Q: The target is the UPF0102 protein MAMP_03125, from Pseudomonadota: MFAREKGQQIEKQVSCYLQKHGMRLIQQNYHCRGGEIDLIMKEKDTLVFVEVRFRKNARFGSALESVNSQKQTKIIHTAQHYIQTTSSPYQHYRFDVVAVTPADSSIQIEWIKNAFQLS

The starting binder is a nanobody: QVQLVESGGGLVQPGGSLRLSCAASGFSSDVFDLYTMGWFRQAPGQGLEAVAAISGLGSYTYYADSVKGRFTISRDNSKNTLYLQMNSLRAEDTAVYYCAATFDVDPTTEDDMQYWGQGTLVTVSS

Predicted complex (target, then binder):
Amino acid sequence: MFAREKGQQIEKQVSCYLQKHGMRLIQQNYHCRGGEIDLIMKEKDTLVFVEVRFRKNARFGSALESVNSQKQTKIIHTAQHYIQTTSSPYQHYRFDVVAVTPADSSIQIEWIKNAFQLS
Amino acid sequence: QVQLVESGGGLVQPGGSLRLSCAASGFSSDVFDLYTMGWFRQAPGQGLEAVAAISGLGSYTYYADSVKGRFTISRDNSKNTLYLQMNSLRAEDTAVYYCAATFDVDPTTEDDMQYWGQGTLVTVSS
């Protein structure tokens, strides 16, 4: 499908962008029962779970608005599964959202650090 | 400025072949492979018809039923170029062919296309 290829391309672009800004890639497309995480990265001593969003146009609001509470819950669940399953050594973690939209002859990246947390 | 420039149109006999090219320029920093590319055509007195489309990396293609099996879309991302190989041409293939590009994932809707070429005329006649 055209959409699946686009999603893979956008995730790659976001991964490269985040790495240029001091993050390192640990794992991509982590799955468990009930959820998935697009990118698992580290920034110094912080484990960062990244949700990648692709928007056709900017009229539908910000990147954070596109990750509703149900999606946030699934991401948190999947992150907890990752931490337990891999016996993660990291003491700090956070959830980031990165959205990509078209902008003339290029793309625009909106990166929201610490976009949501355990409530 | 993004520009799409078509070439390769001309006069050809029924049953013949042509290869259309579309050279893209003005994309920032190798972003050409993020864009879905397509060919549209407009015959005299008709609206635009989506002919073929190809995803950014080329993994997925679309063909109109009227050209399936006869036309082949391809792209060379190292040259920022889109191609349409047209074989077994028929009189009803006579049209102005347009190259188009979109960041959107739906390649068949002309209203979603962000960039258009000026078109190249293909005439299939004895």
């Amino acid at each position: 499908m055209f959409a699946r290829e686009k999603g893979q391309q956008i995730e790659k672009q976001v991964s490269c962008y985040l790495q240029k800004h001091g993050m390192r890639l640990i794992q991509q497309n982590y799955h468990c029962r009930g959820g998935e995480i697009d990118l698992i990265m580290k920034e110094k001593d912080t484990l960062v779970f990244v949700e990648v969003r692709f928007r056709k146009n900017a009229r539908f609001g910000s990147a954070l608005e596109s990750v509703n509470s149900q999606k946030q819950t699934k991401i948190i669940h999947t992150a907890q599964h990752y931490i337990q399953t891999t016996s993660s050594p990291y003491q700090h973690y956070r959830f980031d959202v990165v959205a990509v939209t078209p902008a003339d002859s290029s793309i625009q990246i909106e990166w929201i650090k610490n976009a949501f947390q355990l409530s | 400025q993004v520009q799409l420039v078509e070439s390769g149109g001309g006069l050809v006999q029924p049953g013949g072949s042509l290869r259309l090219s579309c050279a893209a320029s003005g994309f920032s920093s190798d972003v050409f492979d993020l864009y879905t590319m397509g060919w549209f055509r407009q015959a005299p007195g008709q609206g635009l018809e989506a002919v073929a489309a190809i995803s950014g990396l080329g993994s997925y293609t679309y063909y109109a039923d009227s050209v399936k099996g006869r036309f082949t879309i391809s792209r060379d991302n190292s040259k920022n170029t889109l191609y349409l190989q047209m074989n077994s041409l028929r009189a009803e293939d006579t049209a102005v062919y347009y190259c188009a590009a979109t960041f959107d994932v739906d390649p068949t809707t002309e209203d979603d296309m962000q960039y258009w070429g000026q078109g190249t005329l293909v005439t299939v006649s004895s």

Where does it sit?

A: The modelled site spans the target's N-terminal helix, F2 to Q13, and two strand-and-loop segments, F54 to N57 and V100 to I107. Numbering is sequential along each chain, with no antibody scheme, and residues are the binder's unless labelled as the target's. All structures and binding effects here, however plausible, are computed rather than measured. Each design is built on and compared with the reference, the best so far.

Q: How do Y35F and L57D change affinity for the target?

A: Y35 in CDR1 grazes target K6, D104 and S106. L57 in CDR2 rests against target E5 and Q9, its backbone hydrogen-bonding to that glutamate. Predicted affinity falls sharply, and no reliable pose emerges. Aspartate may repel target E5, though the lost tyrosine hydroxyl could also matter.

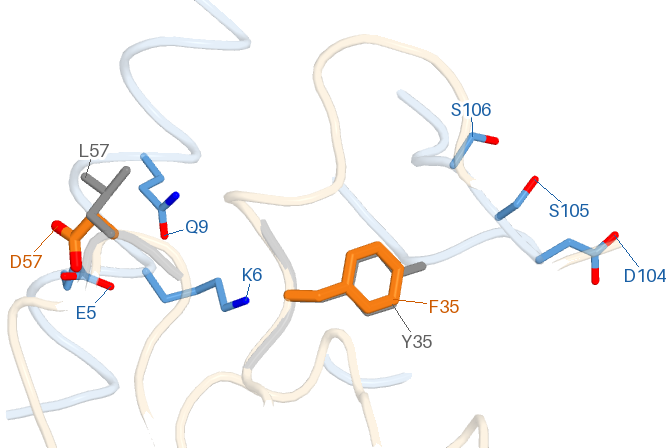
Y35F and L57D are laid onto the reference pose near target E5, K6, Q9 and D104, with old side chains gray, new ones orange and target residues blue. In every panel, a dashed line is a polar contact in that particular model; the description keeps to bonds found in a majority of the models.

Q: Are L34S and Y115N expected to increase affinity?

A: L34 in CDR1 touches target Q9 and I107, and its backbone bonds to target K6. Y115 in CDR3 hydrogen-bonds to the backbone of target D104. A large decrease is expected, with the binder's placement uncertain. Both replacements are smaller and may fall short of those partners.

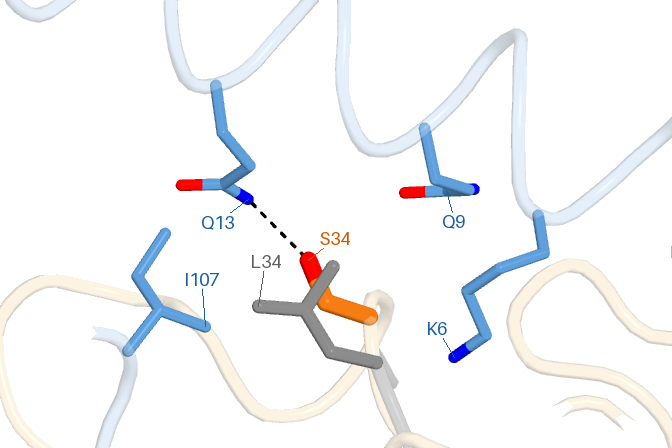
L34S is shown with target K6, Q9, Q13 and I107.

Q: Should V105D with P107D be considered a downgrade from the reference?

A: In CDR3, V105 lies against target A3, K6 and F54, and P107 against target F2. This is a severe predicted downgrade, without a dependable pose. Burying two carboxylates against a largely nonpolar patch is probably costly.

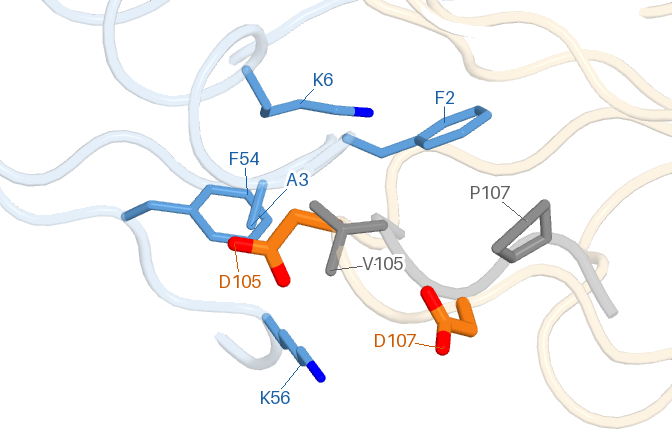
V105D and P107D are shown with target F2, A3, K6 and F54.

Q: What do T36D and S59R do to affinity?

A: T36 in CDR1 touches target F2, while S59 in CDR2 hydrogen-bonds to target E5 through both backbone and side chain. The pair is predicted to lower affinity. The pose is unresolved, but aspartate may be a poor neighbor for the target's phenyl ring.

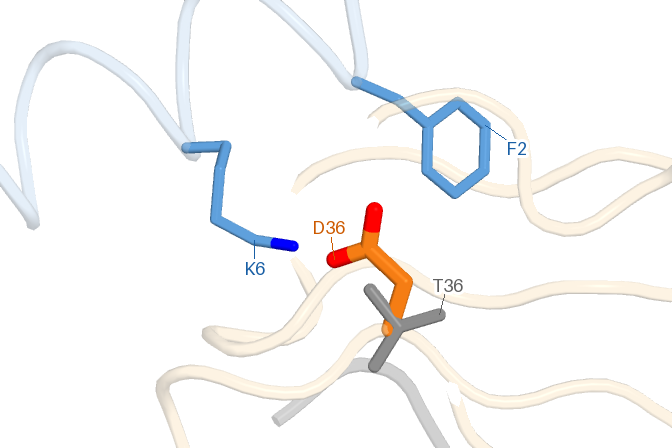
T36D appears beside target F2 and K6.

Q: Is an increase expected from I54L and T61E?

A: Both original CDR2 residues only brush target F2. A large decrease is expected, with no trustworthy pose. Such faint contacts do not explain it.

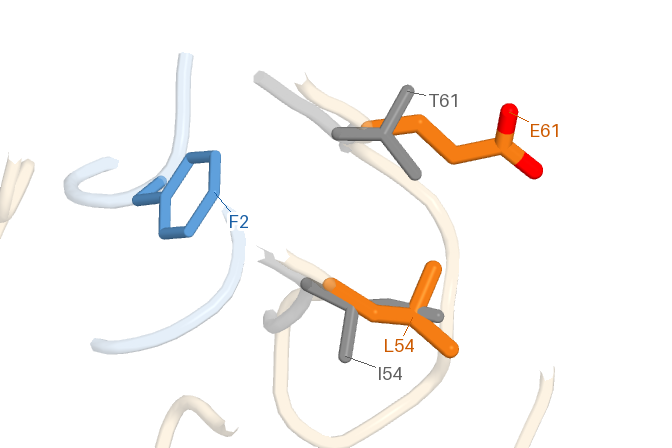
I54L and T61E appear with target F2.

Q: Does F27S with Y35N count as a downgrade?

A: In CDR1, F27 skims target S105, and Y35 skims target K6, D104 and S106. The prediction is a steep downgrade, with no settled placement. These aromatic rings may support the loop's own shape more than the interface.

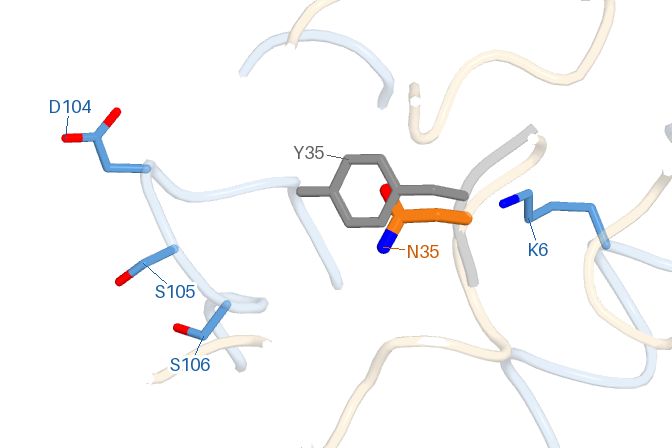
Y35N is shown near target K6, D104, S105 and S106.

Q: How does affinity respond to S55D and L57I?

A: S55 in CDR2 touches target F2 and hydrogen-bonds to target E5, which L57 also holds. Predicted affinity drops greatly, and the pose is uncertain. Aspartate would put like charges together, and isoleucine's branching near the backbone might strain the loop.

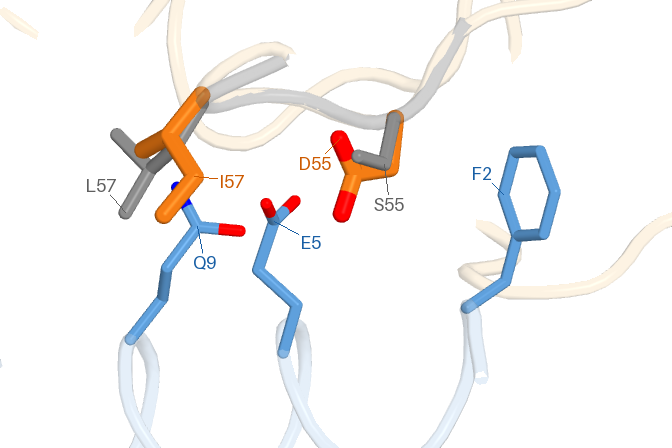
S55D and L57I are laid onto the reference pose near target F2, E5 and Q9.

Q: Are S59R and D112N expected to raise affinity?

A: S59 has its backbone and side-chain bonds to target E5, whereas D112 in CDR3 has no steady partner. An increase is expected, and this design becomes the reference. R59 loses the side-chain bond but keeps the backbone bond and stays against target E5. N112 hydrogen-bonds to target K56, and V105 gains contact with target F2.

Those new contacts may explain the gain, though neither mutation is isolated. Since R59 is tolerated here, T36D looks the likelier cause of the earlier T36D and S59R loss.

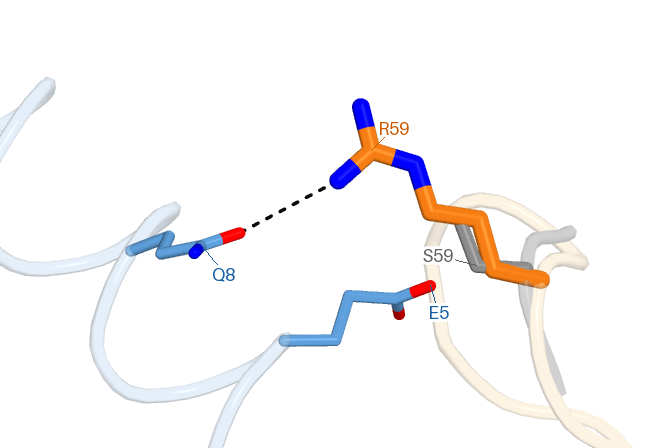
S59R is shown with target E5 and Q8.

Q: Is L57N with Y60R a downgrade from that reference?

A: L57 lies against target E5 and Q9. Y60 in CDR2 covers target M1, F2 and E5 and bonds to the methionine's backbone. A major downgrade is predicted. R60 forms a salt bridge with target E5, and N57's backbone bond moves to target Q9, but S55, G56 and R59 also lose their hydrogen bonds to target E5. A salt bridge apparently cannot replace that network.

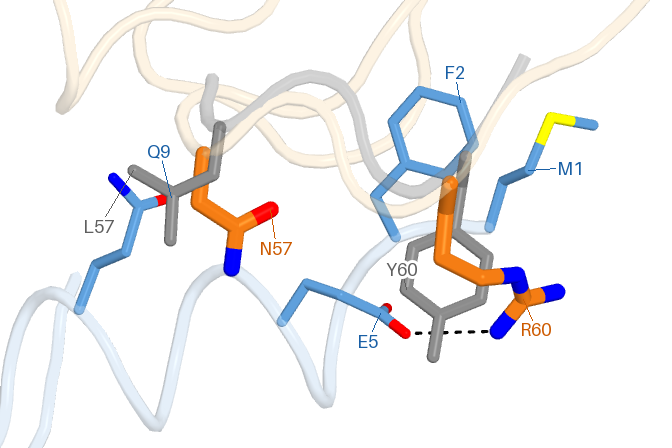
L57N and Y60R appear with target M1, F2, E5 and Q9.

Q: How do G26L and F103I affect affinity?

A: G26 in CDR1 bonds through its backbone to target S105. F103 in CDR3 does so to target K6, while nestling among target I10, F54, T101, P102 and I107. Computed affinity is far lower, with no convincing pose. Isoleucine probably fills this hollow less well than a broad ring, and replacing glycine may restrict CDR1.

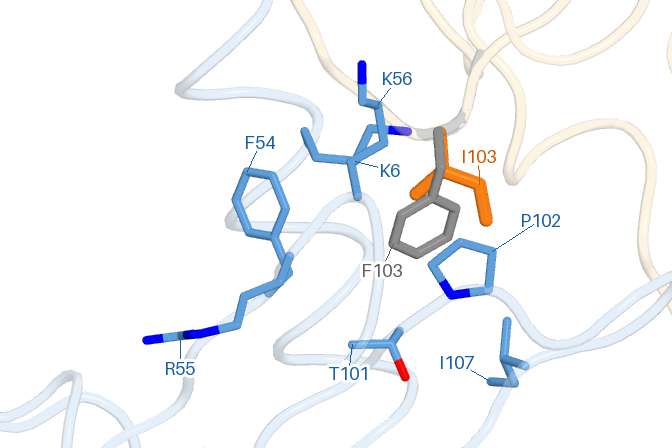
F103I is laid onto the reference pose among target K6, F54, T101, P102 and I107.

Q: Should we expect higher affinity from A53I and I54F?

A: In the reference, both CDR2 residues make only glancing contact with target F2. Much lower affinity is expected, and placement is unreliable. The contacts offer no clear cause, though added bulk might distort the loop.

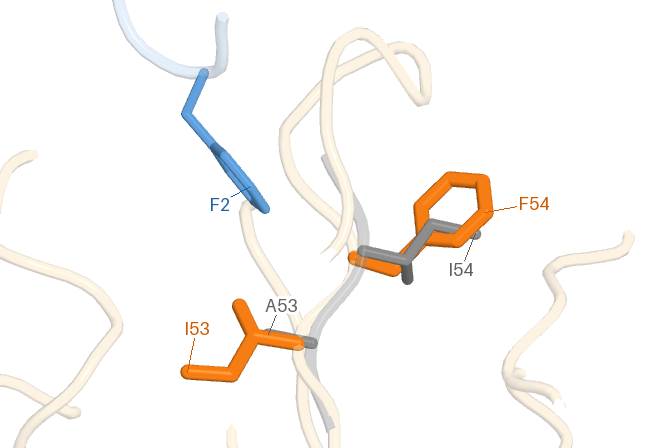
A53I and I54F are laid onto the reference pose beside target F2.

Q: Would S28E with T36L be a downgrade?

A: In CDR1, S28 shares a backbone-to-backbone hydrogen bond with target S105, and T36 touches target F2. This is a predicted upgrade, and both mutations carry forward. E28 keeps the bond and now rests against target S105 and S106, while L36 still meets target F2. F103 adds packing against target K6 and K56, and Q114 bonds to the backbone of target K56, although V105 loses target F2. The longer side chains may fit more closely, with leucine a natural partner for a phenyl ring.

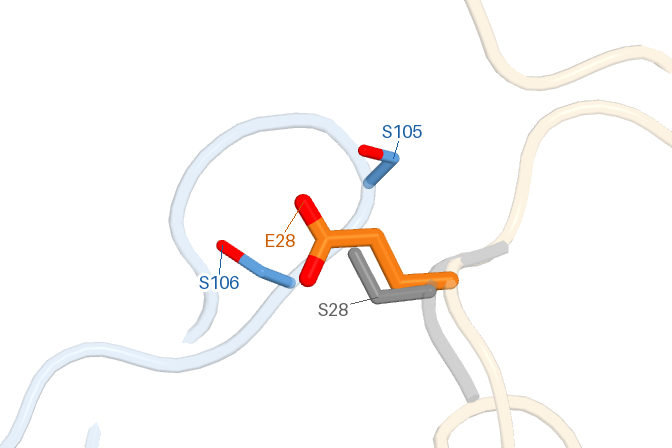
S28E is shown with target S105 and S106.

Q: How do R59Y and Y115K change affinity?

A: R59 now only grazes target E5, and Y115 bonds to the backbone of target D104. Predicted affinity rises, making this the reference. Y59 has a backbone bond to target E5, K115 forms a salt bridge with target D104, and Q114 gains a hydrogen bond to target N57. Charge pairing and a better-seated CDR2 could both contribute.

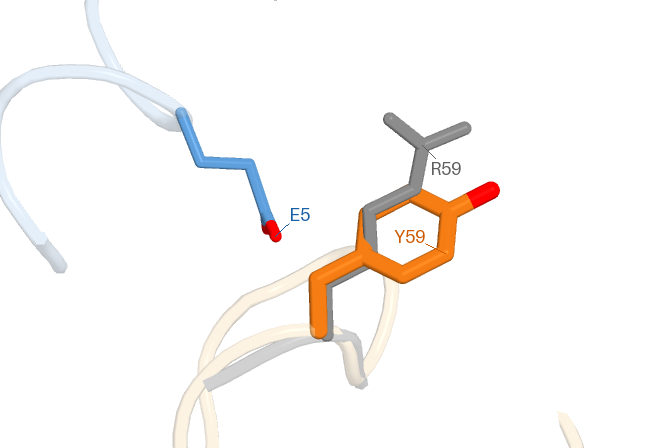
R59Y appears beside target E5.

Q: Are L34H and L57Y expected to strengthen binding?

A: L34 contacts target Q9, Q13 and I107, and L57 contacts target E5 and Q9. Much weaker binding is expected, without a reliable pose. Rigid rings may fit poorly where the leucines flank target Q9.

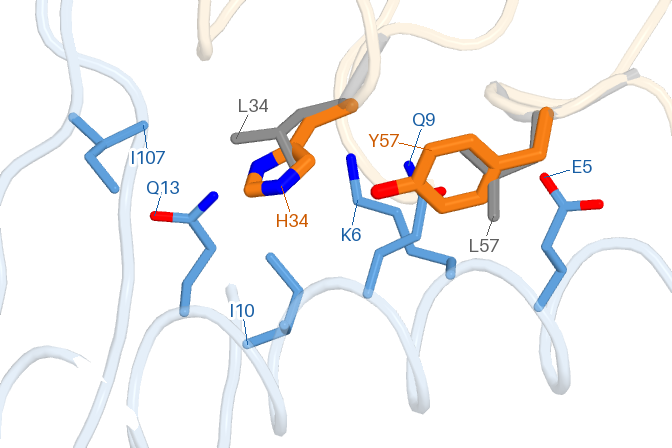
L34H and L57Y are laid onto the reference pose near target E5, Q9, Q13 and I107.

Q: Should F103V with D104R be called a downgrade?

A: F103 sits among target K6, I10, K56, V100, T101, P102 and I107, and the binder's D104 touches target K56. A large downgrade is predicted, leaving the pose undefined. Valine probably underfills the hollow, as isoleucine may, and arginine could repel target K56.

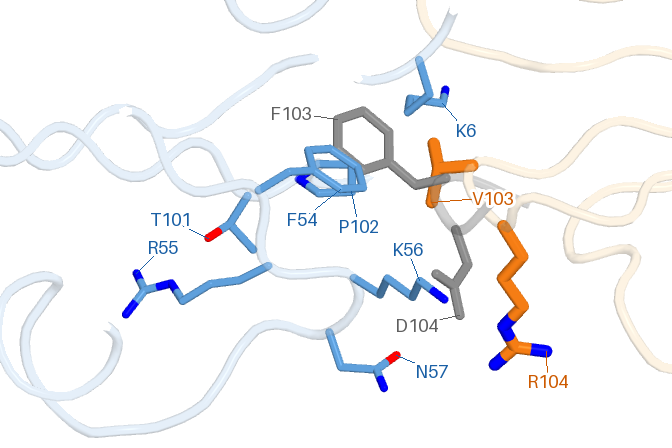
F103V and D104R are shown with target K6, F54, K56, T101 and P102.

Q: What happens to affinity with I54Y and N112Y?

A: I54 hardly reaches target F2, while N112 hydrogen-bonds to target K56. Modelled affinity falls steeply, with no clear placement. Tyrosine may disrupt that bond or crowd CDR2. Every design altering I54 fares badly, but each carries a second mutation.

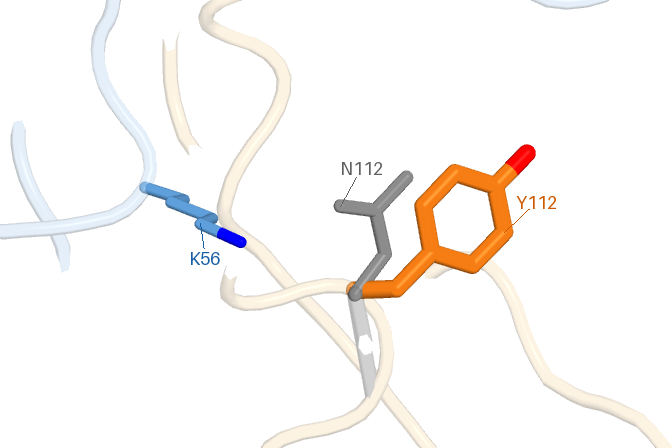
N112Y is laid onto the reference pose beside target K56.

Q: Is affinity expected to increase with V31A and Q114W?

A: V31 in CDR1 rests on target S106, and Q114 in CDR3 hydrogen-bonds to target N57 and the backbone of target K56. A large decrease is expected. A31 only brushes target S105 and S106, and W114 lies against target D104 instead. The binder's D104 gains a salt bridge to target K56, but F103 and N112 lose their contacts with that lysine, and K115 loses its salt bridge. Tryptophan plausibly unsettles this polar network, while alanine gives up packing.

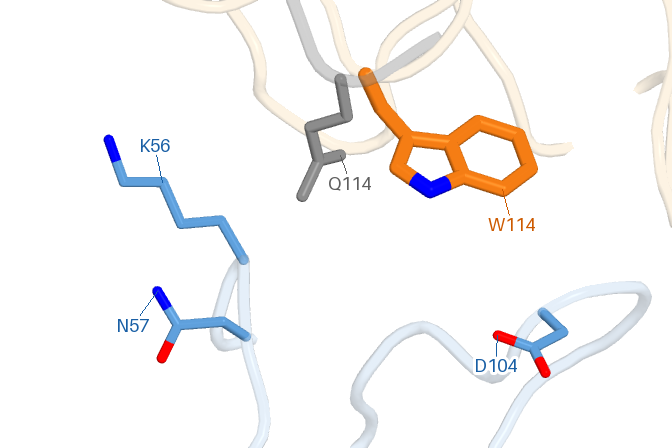
Q114W appears with target K56, N57 and D104.

Q: Which design comes out best overall?

A: The one carrying S28E, T36L, S59Y, D112N and Y115K. It is predicted to bind far better than the start, and its interface is modelled with confidence.

Its sequence is: QVQLVESGGGLVQPGGSLRLSCAASGFESDVFDLYLMGWFRQAPGQGLEAVAAISGLGYYTYYADSVKGRFTISRDNSKNTLYLQMNSLRAEDTAVYYCAATFDVDPTTEDNMQKWGQGTLVTVSS

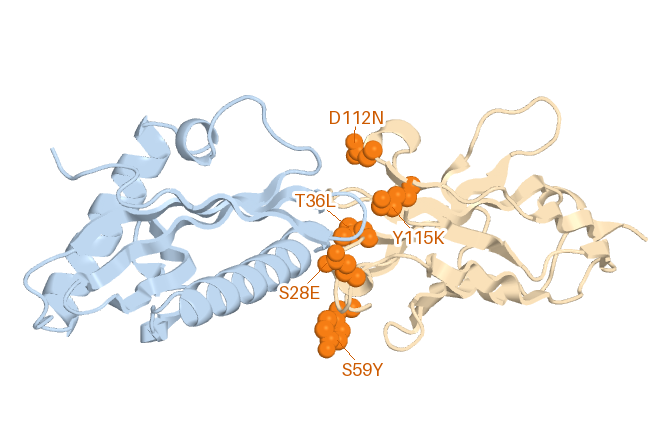
The whole final complex shows the target in pale blue and the binder in pale orange, with side chains that differ from the start as orange spheres.

Q: What does this target want from a binder?

A: The mutations come in pairs, so preferences at single positions are inferences. The predictions favor a nonpolar core: an aromatic F103 in the hollow by target I10 and I107, V105 against target A3 and F54, and leucines at 34 and 57 along the target's helix. Around target F2, they favor nonpolar or aromatic side chains, as in L36, Y60, Y62 and P107.

They also favor precise polar contacts. S55 and the CDR2 backbone hold target E5, the amides N112 and Q114 engage target K56 and N57, K115 pairs with target D104, and E28 lies along target S105 and S106. Position 59, which can bond through its backbone, accepts quite different side chains.

The predictions argue against adding aspartates beside target F2 or E5, shrinking F103, replacing the leucines at 34 and 57, or trading a hydrogen-bond network for a salt bridge. They also suggest caution with Y35 and I54, which may matter despite making little contact.